Shaping an antibody against flagellar protein FliS

The binder, an antibody Fv, covers two neighbouring stretches of helix and loop on FliS from Bacillus sp. FJAT-27225. The surface mixes hydrophobic side chains, exposed backbone and scattered charges.

Target sequence: MDIETLEELLLGNTGLLISLRMGDGVQQVKVSQIIEVIDHLSEEWAESESIPKKAANLFVDLYAAAYSTLGLYSEEEMIRIEDAVDKIMDSVRKCWSDKTV

Starting binder: VH: QVQLQQSGPGLVKPSQTLSLTCGISGDSITNDAYSWNWLRQSPSRGLEWLGRTAYLSRWLNDYAVSMKSRITINPDTSRNQFSLQLNSVTPEDTAVYYCARHRLWLGPGSIQAFAVWGRGTLVTVSS VL: QSVLTQPPSASGTPGQRVTISCSGSSSSSKLNAVNWYQQVPGKPPKLLIYYNNKRPSGVSDRFSGSKSGTSASLAISGLQSEDEADYYCEARDISIKEFVFGGGTKLTVL

Predicted complex (target, then binder):
Amino acid sequence: MDIETLEELLLGNTGLLISLRMGDGVQQVKVSQIIEVIDHLSEEWAESESIPKKAANLFVDLYAAAYSTLGLYSEEEMIRIEDAVDKIMDSVRKCWSDKTV
Amino acid sequence: QVQLQQSGPGLVKPSQTLSLTCGISGDSITNDAYSWNWLRQSPSRGLEWLGRTAYLSRWLNDYAVSMKSRITINPDTSRNQFSLQLNSVTPEDTAVYYCARHRLWLGPGSIQAFAVWGRGTLVTVSS
Amino acid sequence: QSVLTQPPSASGTPGQRVTISCSGSSSSSKLNAVNWYQQVPGKPPKLLIYYNNKRPSGVSDRFSGSKSGTSASLAISGLQSEDEADYYCEARDISIKEFVFGGGTKLTVL
Repeated sequence: MDIETLEELLLGNTGLLISLRMGDGVQQVKVSQIIEVIDHLSEEWAESESIPKKAANLFVDLYAAAYSTLGLYSEEEMIRIEDAVDKIMDSVRKCWSDKTV
Repeated sequence: QVQLQQSGPGLVKPSQTLSLTCGISGDSITNDAYSWNWLRQSPSRGLEWLGRTAYLSRWLNDYAVSMKSRITINPDTSRNQFSLQLNSVTPEDTAVYYCARHRLWLGPGSIQAFAVWGRGTLVTVSS
Repeated sequence: QSVLTQPPSASGTPGQRVTISCSGSSSSSKLNAVNWYQQVPGKPPKLLIYYNNKRPSGVSDRFSGSKSGTSASLAISGLQSEDEADYYCEARDISIKEFVFGGGTKLTVL
């Protein structure tokens, strides 16, 4: 479970952001895999004052990239996509949460 | 003004490979707002989408399930064009073939449809 | 064949309003927004309506679209002789990850 795995899950040929751009929606298996990897990385970084620059680069555009595709989808599918992205962003926010308190 | 210019032979023998090319003017094949598509039209099957290529940080191809075993769509960035190759053709592949551009994401003037088409190329598969 | 069903023909007289339906099958029940195309013989399809009911620049406001559930409709008001053409609906079917077209409707202006 590493940053390269996360990059492939987001930006690979069947990655979440690519599938959204192609009009193929979200697959719940992919969403679960992304959350699992991010949650794992969050635990690895819990004692650190920083996260890797590559992780920050993936996270900074994640929400905006997903959100920009919503106009391709029906209202029902938009809701499913928004829900999936919100869950992923909950995991992203854990990556800079202070677990010592 | 974006235009699509099709070229390729109009007659192909059974079991041979159909090859067509679509040149792009007024846009770049690497424009990540769009996908570049091949379609065909025949009296018996109507309009059919065959597949697409798109540049989203890397080249991506996406083919209709019925075509996956025989089709290849190749981009050529140096010539700003994309090709269709359909292997092992039969008379059932006789159709007018079209290339078309389709929007992939929201932006100014977003039209999520096949808004720009080539003129079409009749390809006849016959002995 | 086509996963979108259209009537094979429609007709009207000049000045009338005509509607053309487009409905999905059970395998295409997850259709995205519907687009409509006009095709004059010998020419490629021309976009008339996108995202259910939006007109691209240059398309007359005599053309309108709507969608309800898995059914869509194209309406042509003030029918004119140049409206005689074939009309196709199209959508992205998310469940099969393909663009799908209706079988087309031949509109005759009497």

H: and L: mark the binder's heavy and light chains, each numbered sequentially, while unprefixed residues belong to the target. Every structure and binding outcome here is computed, not measured. Each candidate is built on and compared with the template, the best design so far.

Q: H:A33 in CDR-H1 grazes R21, and H:L56 in CDR-H2 rests on I18, R21 and M22. Is H:A33V + H:L56Y harmful or helpful?

A: Very harmful, apparently: no reliable complex is predicted. Both replacements are bulkier and may crowd the helix around R21, but their effects cannot be separated.

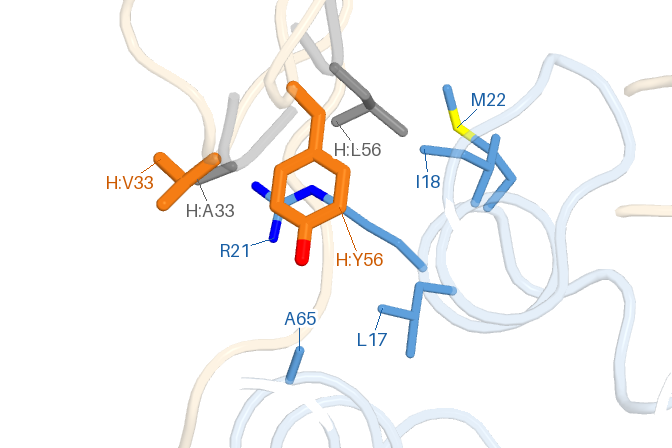
H:L56Y and H:A33V near I18, R21 and M22, with old side chains gray, new ones orange and target residues blue. The close-ups each come from a single predicted structure, whose polar contacts are dashed; the text counts only contacts that most of the models share.

Q: L:I94 in CDR-L3 lies against D24, Y73 and E77. Does L:I94R favour binding or disfavour it?

A: It strongly disfavours it in the prediction, which finds no convincing pose. Arginine looks suited to these acidic neighbours, so the starting contacts offer no explanation.

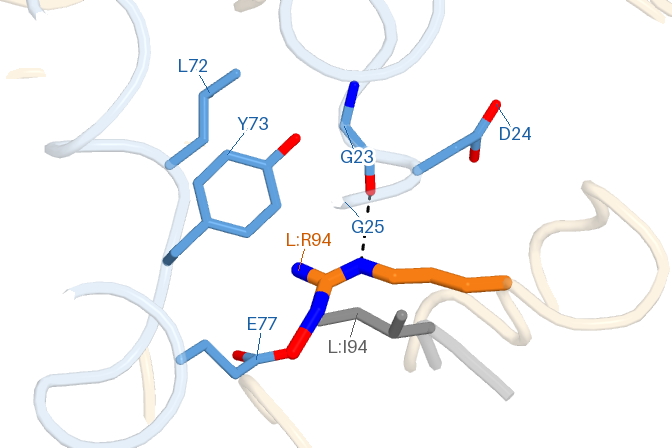
L:I94R near D24, Y73 and E77.

Q: H:L60 in CDR-H2 touches N13, L:A33 in CDR-L1 has no steady contact, and L:I94 meets D24, Y73 and E77. Is it correct that H:L60I + L:A33P + L:I94R outperforms the template?

A: It is, by a wide predicted margin, and this becomes the template. H:I60 reaches I18 as well as N13, L:P33 presses on Y73, and L:R94 forms a salt bridge with E77. L:N32 also moves its hydrogen bonding from the backbone of L72 and S74 to that of G23.

Since the arginine fared badly alone, it seems to need one or both companions. Perhaps the rigid proline or the branched isoleucine settles the interface so that the charges can pair.

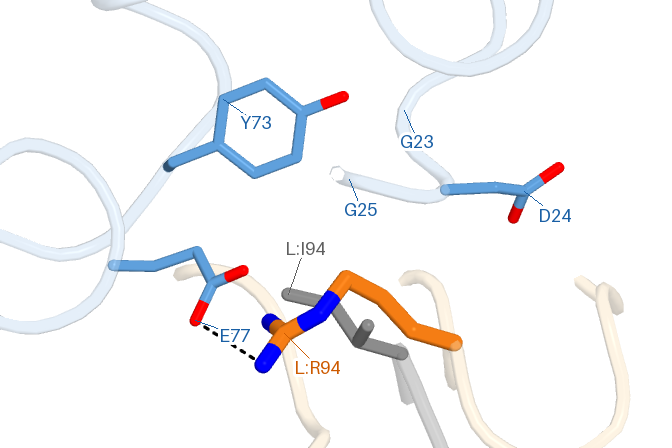
L:I94R beside G23, D24, Y73 and E77.

Q: H:W105 in CDR-H3 leans on R21. Compared with the template, does H:W105P improve binding?

A: No, predicted binding declines. Proline touches more of the target, including T69, L72 and Y73, and its backbone hydrogen-bonds to R21. However, H:L56 loses I18, H:I60 loses N13, and H:R58 loses a salt bridge with E8. The local gain may come at the cost of CDR-H2's grip.

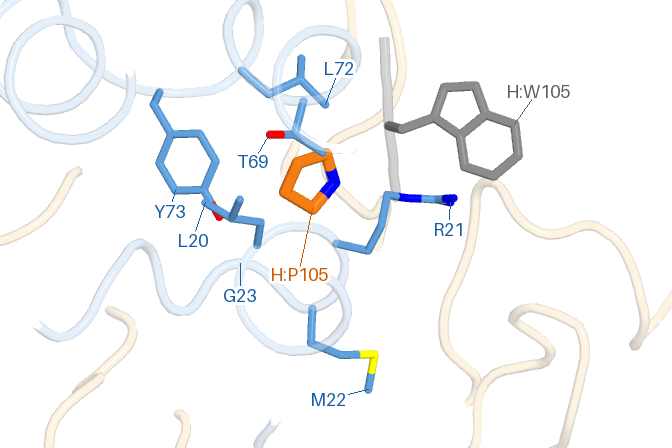
H:W105P among R21, T69, L72 and Y73.

Q: L:Y51 in CDR-L2 packs against Y73 and hydrogen-bonds to its backbone, while L:R94 pairs with E77. Is L:Y51M + L:R94Y harmful or helpful?

A: Harmful, and the predicted loss is large. Methionine only brushes G71, giving up both links to Y73. The new tyrosine keeps much of the packing but replaces the salt bridge with a neutral hydrogen bond. Either change could be responsible.

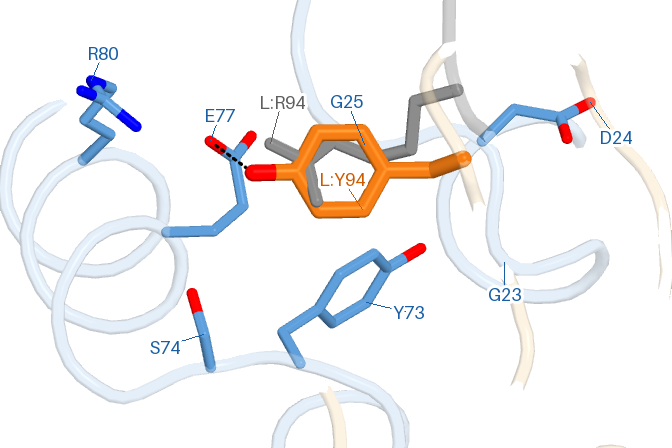
L:R94Y near D24, Y73 and E77.

Q: H:R58 in CDR-H2 forms a salt bridge with E8, and H:W105 contacts R21. Does H:R58H + H:W105R favour binding or disfavour it?

A: It favours it, by the prediction, and both edits join the template. Histidine gives up E8 but lies against G12 and hydrogen-bonds to N13 and the L11 backbone. H:R105 contacts S68, as does its neighbour H:L106, though it brings a positive charge near R21. A compact polar ring may suit the N13 loop, but neither edit can take the credit alone.

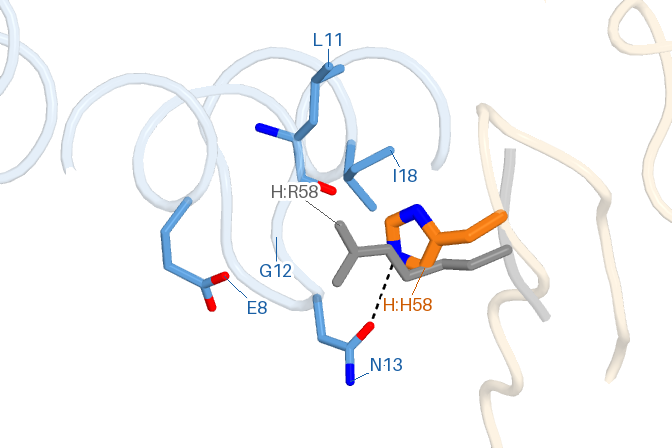
H:R58H with E8, L11, G12 and N13.

Q: H:R52 in CDR-H2 lies along M22 and hydrogen-bonds to its backbone. Is it correct that H:R52K outperforms the template?

A: No, it is predicted to underperform badly, with no dependable pose. Lysine keeps the charge, so what matters is probably arginine's reach and its flat guanidinium group, which can both pack and donate hydrogen bonds.

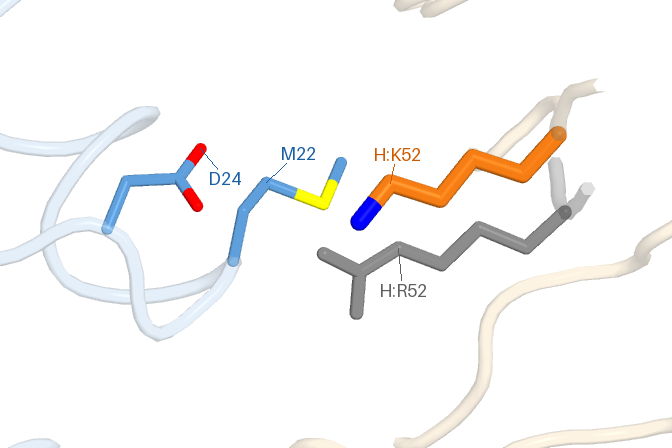
H:R52K near M22 and D24.

Q: H:I60 now touches N13, I18 and M22, H:Q112 in CDR-H3 touches L72, and L:Y51 contacts G71 and Y73. Does H:I60L + H:Q112T + L:Y51D improve on the template's binding?

A: No, predicted binding falls sharply and no credible complex emerges. Leucine is compatible with the starting pose, so suspicion falls more on the shorter threonine and on aspartate, which can replace neither tyrosine's ring nor its hydrogen-bond donor.

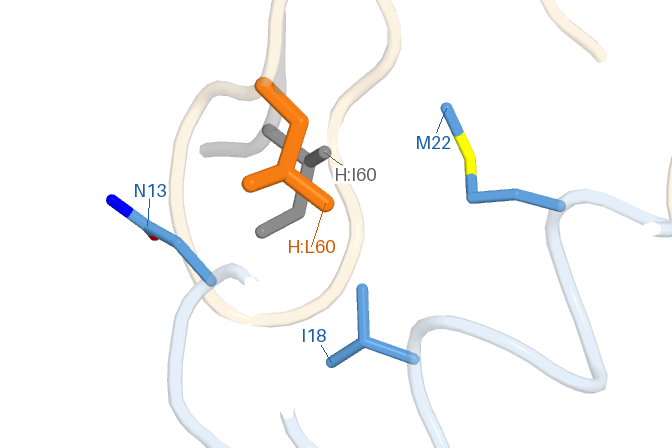
H:I60L near N13, I18 and M22.

Q: H:I60 sits on N13, I18 and M22, L:P33 on Y73 and S74, and L:Y51 on G71 and Y73. Is H:I60N + L:P33L + L:Y51N harmful or helpful?

A: Very harmful, it appears, as the prediction yields no trustworthy pose. The candidate puts a polar amide against hydrophobic residues and changes two partners of Y73, so both halves of the interface may suffer.

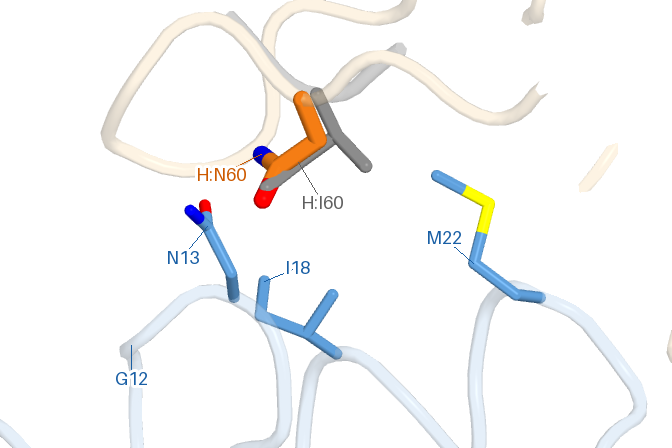
H:I60N near N13, I18 and M22.

Q: H:A33 makes only glancing contact with R21. Does H:A33D favour binding or disfavour it?

A: It favours predicted binding and is carried into the template. The contacts do not explain why: aspartate has no steady target partner, and H:L106 loses a contact with G71. Longer-range attraction to R21 is possible, but no salt bridge appears.

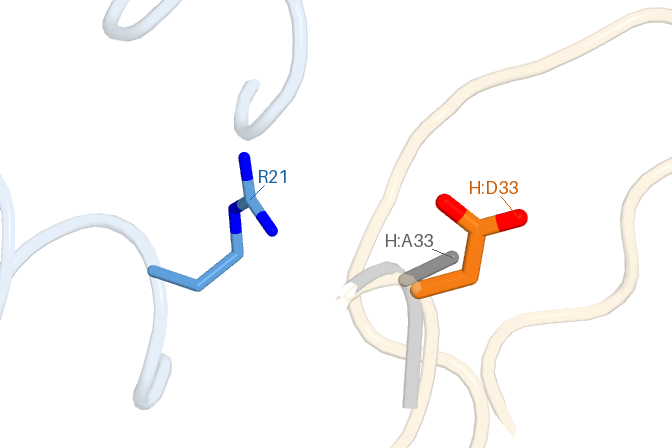
H:A33D near R21.

Q: H:R105 touches R21 and S68, and H:Q112 touches G71 and L72. Is it correct that H:R105P + H:Q112F outperforms the template?

A: No, it underperforms in the prediction. Proline again hydrogen-bonds to R21 through its backbone, and phenylalanine keeps only L72. H:L106 loses its packing and backbone hydrogen bond with S68, and H:H58 loses its bond to N13. As before, proline may shift the binder at the expense of other contacts, though phenylalanine could contribute.

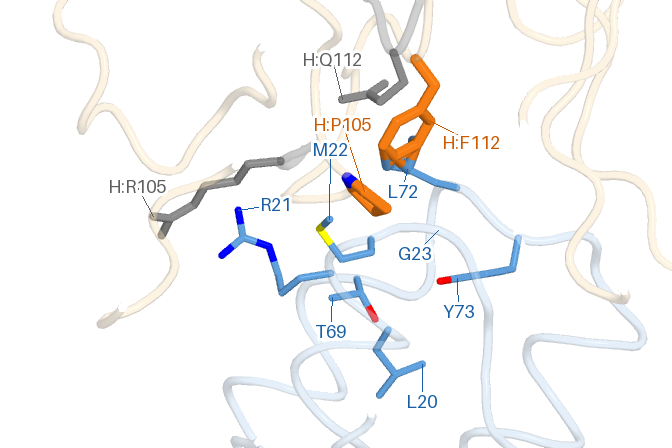
H:R105P and H:Q112F near R21, T69 and L72, with the old binder laid onto the new pose.

Q: H:R52, H:L56 and H:I60 all contact M22, with H:R52 also bonding to its backbone. Does H:R52Y + H:L56F + H:I60T bind better than the template?

A: No, predicted binding drops steeply. Tyrosine still touches M22 but makes no hydrogen bond to it, while phenylalanine and threonine keep I18 and lose M22. Loosening this cluster around the methionine is the likely cost.

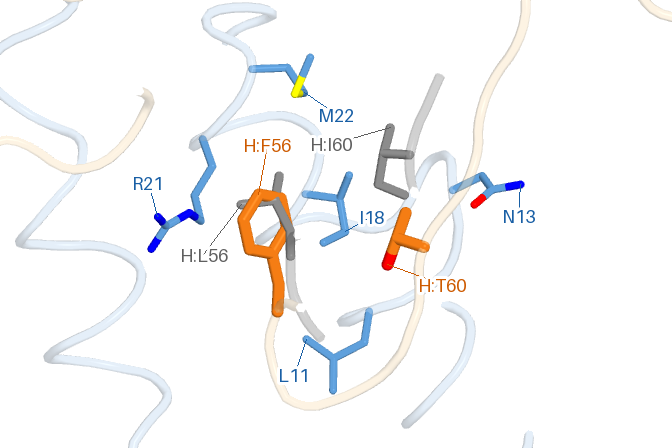
H:L56F and H:I60T around N13, I18, R21 and M22.

Q: L:Y51 rests on G71 and Y73 and bonds to the Y73 backbone. Is L:Y51L harmful or helpful?

A: Harmful, by a large computed margin. Leucine barely reaches G71 and loses Y73 altogether. This single edit suggests that a merely hydrophobic side chain cannot replace tyrosine's ring and hydroxyl.

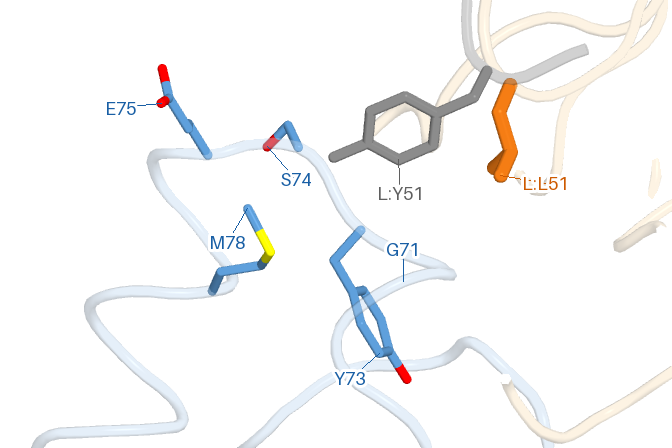
L:Y51L near G71 and Y73.

Q: H:R52 holds M22, H:L104 in CDR-H3 lies against R21, and L:N32 in CDR-L1 touches Y73 and bonds to the G23 backbone. Does H:R52W + H:L104Q + L:N32S favour binding or disfavour it?

A: It heavily disfavours predicted binding, leaving no reliable pose. Losing the arginine might be enough, given the lysine result, though glutamine is also more polar than leucine and serine may be too short to reach G23.

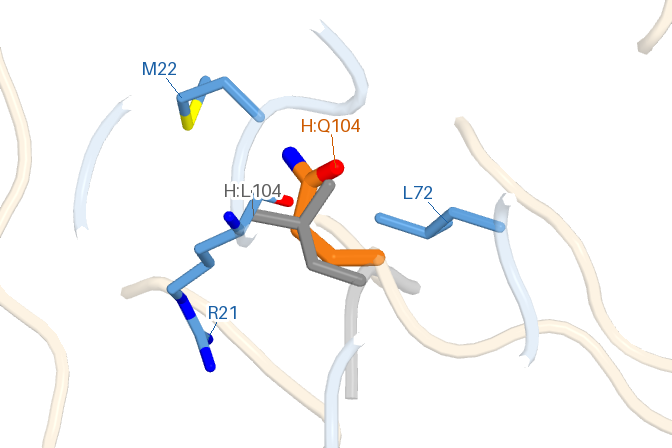
H:L104Q near R21, M22 and L72.

Q: H:H58 hydrogen-bonds to N13, H:L104 touches R21, and L:Y51 engages G71 and Y73. Is it correct that H:H58T + H:L104Y + L:Y51F outperforms the template?

A: No, it is predicted to fall far short, without a convincing complex. Phenylalanine lacks the hydroxyl that presumably bonds to Y73, but a shorter H:T58 or bulkier H:Y104 could also be responsible.

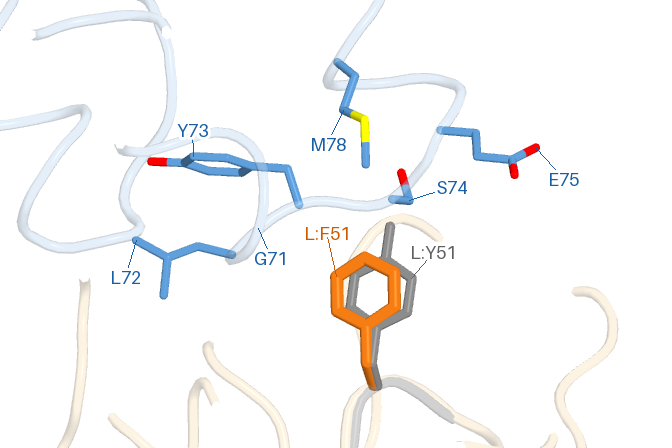
L:Y51F near G71 and Y73, with the variant laid onto the earlier design's pose.

The best design overall carries H:A33D + H:R58H + H:L60I + H:W105R + L:A33P + L:I94R. Its interface is confidently modelled, and its predicted binding is far better than that of the starting binder.

Final sequence: VH: QVQLQQSGPGLVKPSQTLSLTCGISGDSITNDDYSWNWLRQSPSRGLEWLGRTAYLSHWINDYAVSMKSRITINPDTSRNQFSLQLNSVTPEDTAVYYCARHRLRLGPGSIQAFAVWGRGTLVTVSS VL: QSVLTQPPSASGTPGQRVTISCSGSSSSSKLNPVNWYQQVPGKPPKLLIYYNNKRPSGVSDRFSGSKSGTSASLAISGLQSEDEADYYCEARDRSIKEFVFGGGTKLTVL

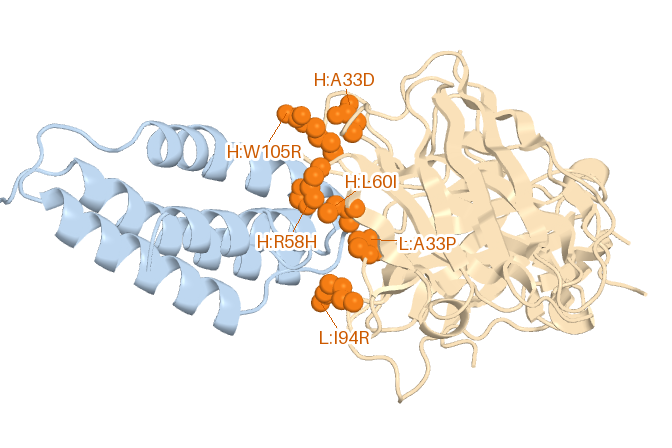
The whole final complex, with the target pale blue, the binder pale orange and side chains that differ from the start as orange spheres.

The predictions favour a binder that holds both M22 and Y73, each through packing plus a hydrogen bond to its backbone. Single edits give the clearest support to H:R52 and L:Y51 in those roles. Aspartate at H:33 also helps on its own, for reasons the contacts leave open.

With less certainty, they favour aliphatic H:L56 and H:I60 over I18 and M22, polar H:H58 at N13, and L:N32 and L:P33 against Y73. The acidic D24 and E77 are met by L:R92 and L:R94, although the latter is favoured only in combination. CDR-H3 spans R21, S68 and L72, where arginine at H:105 is tolerated despite the nearby like charge.

The predictions argue against replacing H:R52 or L:Y51, even conservatively, and against proline at H:105. Aromatic rings at H:56 also look unpromising, though they are only tried alongside other edits.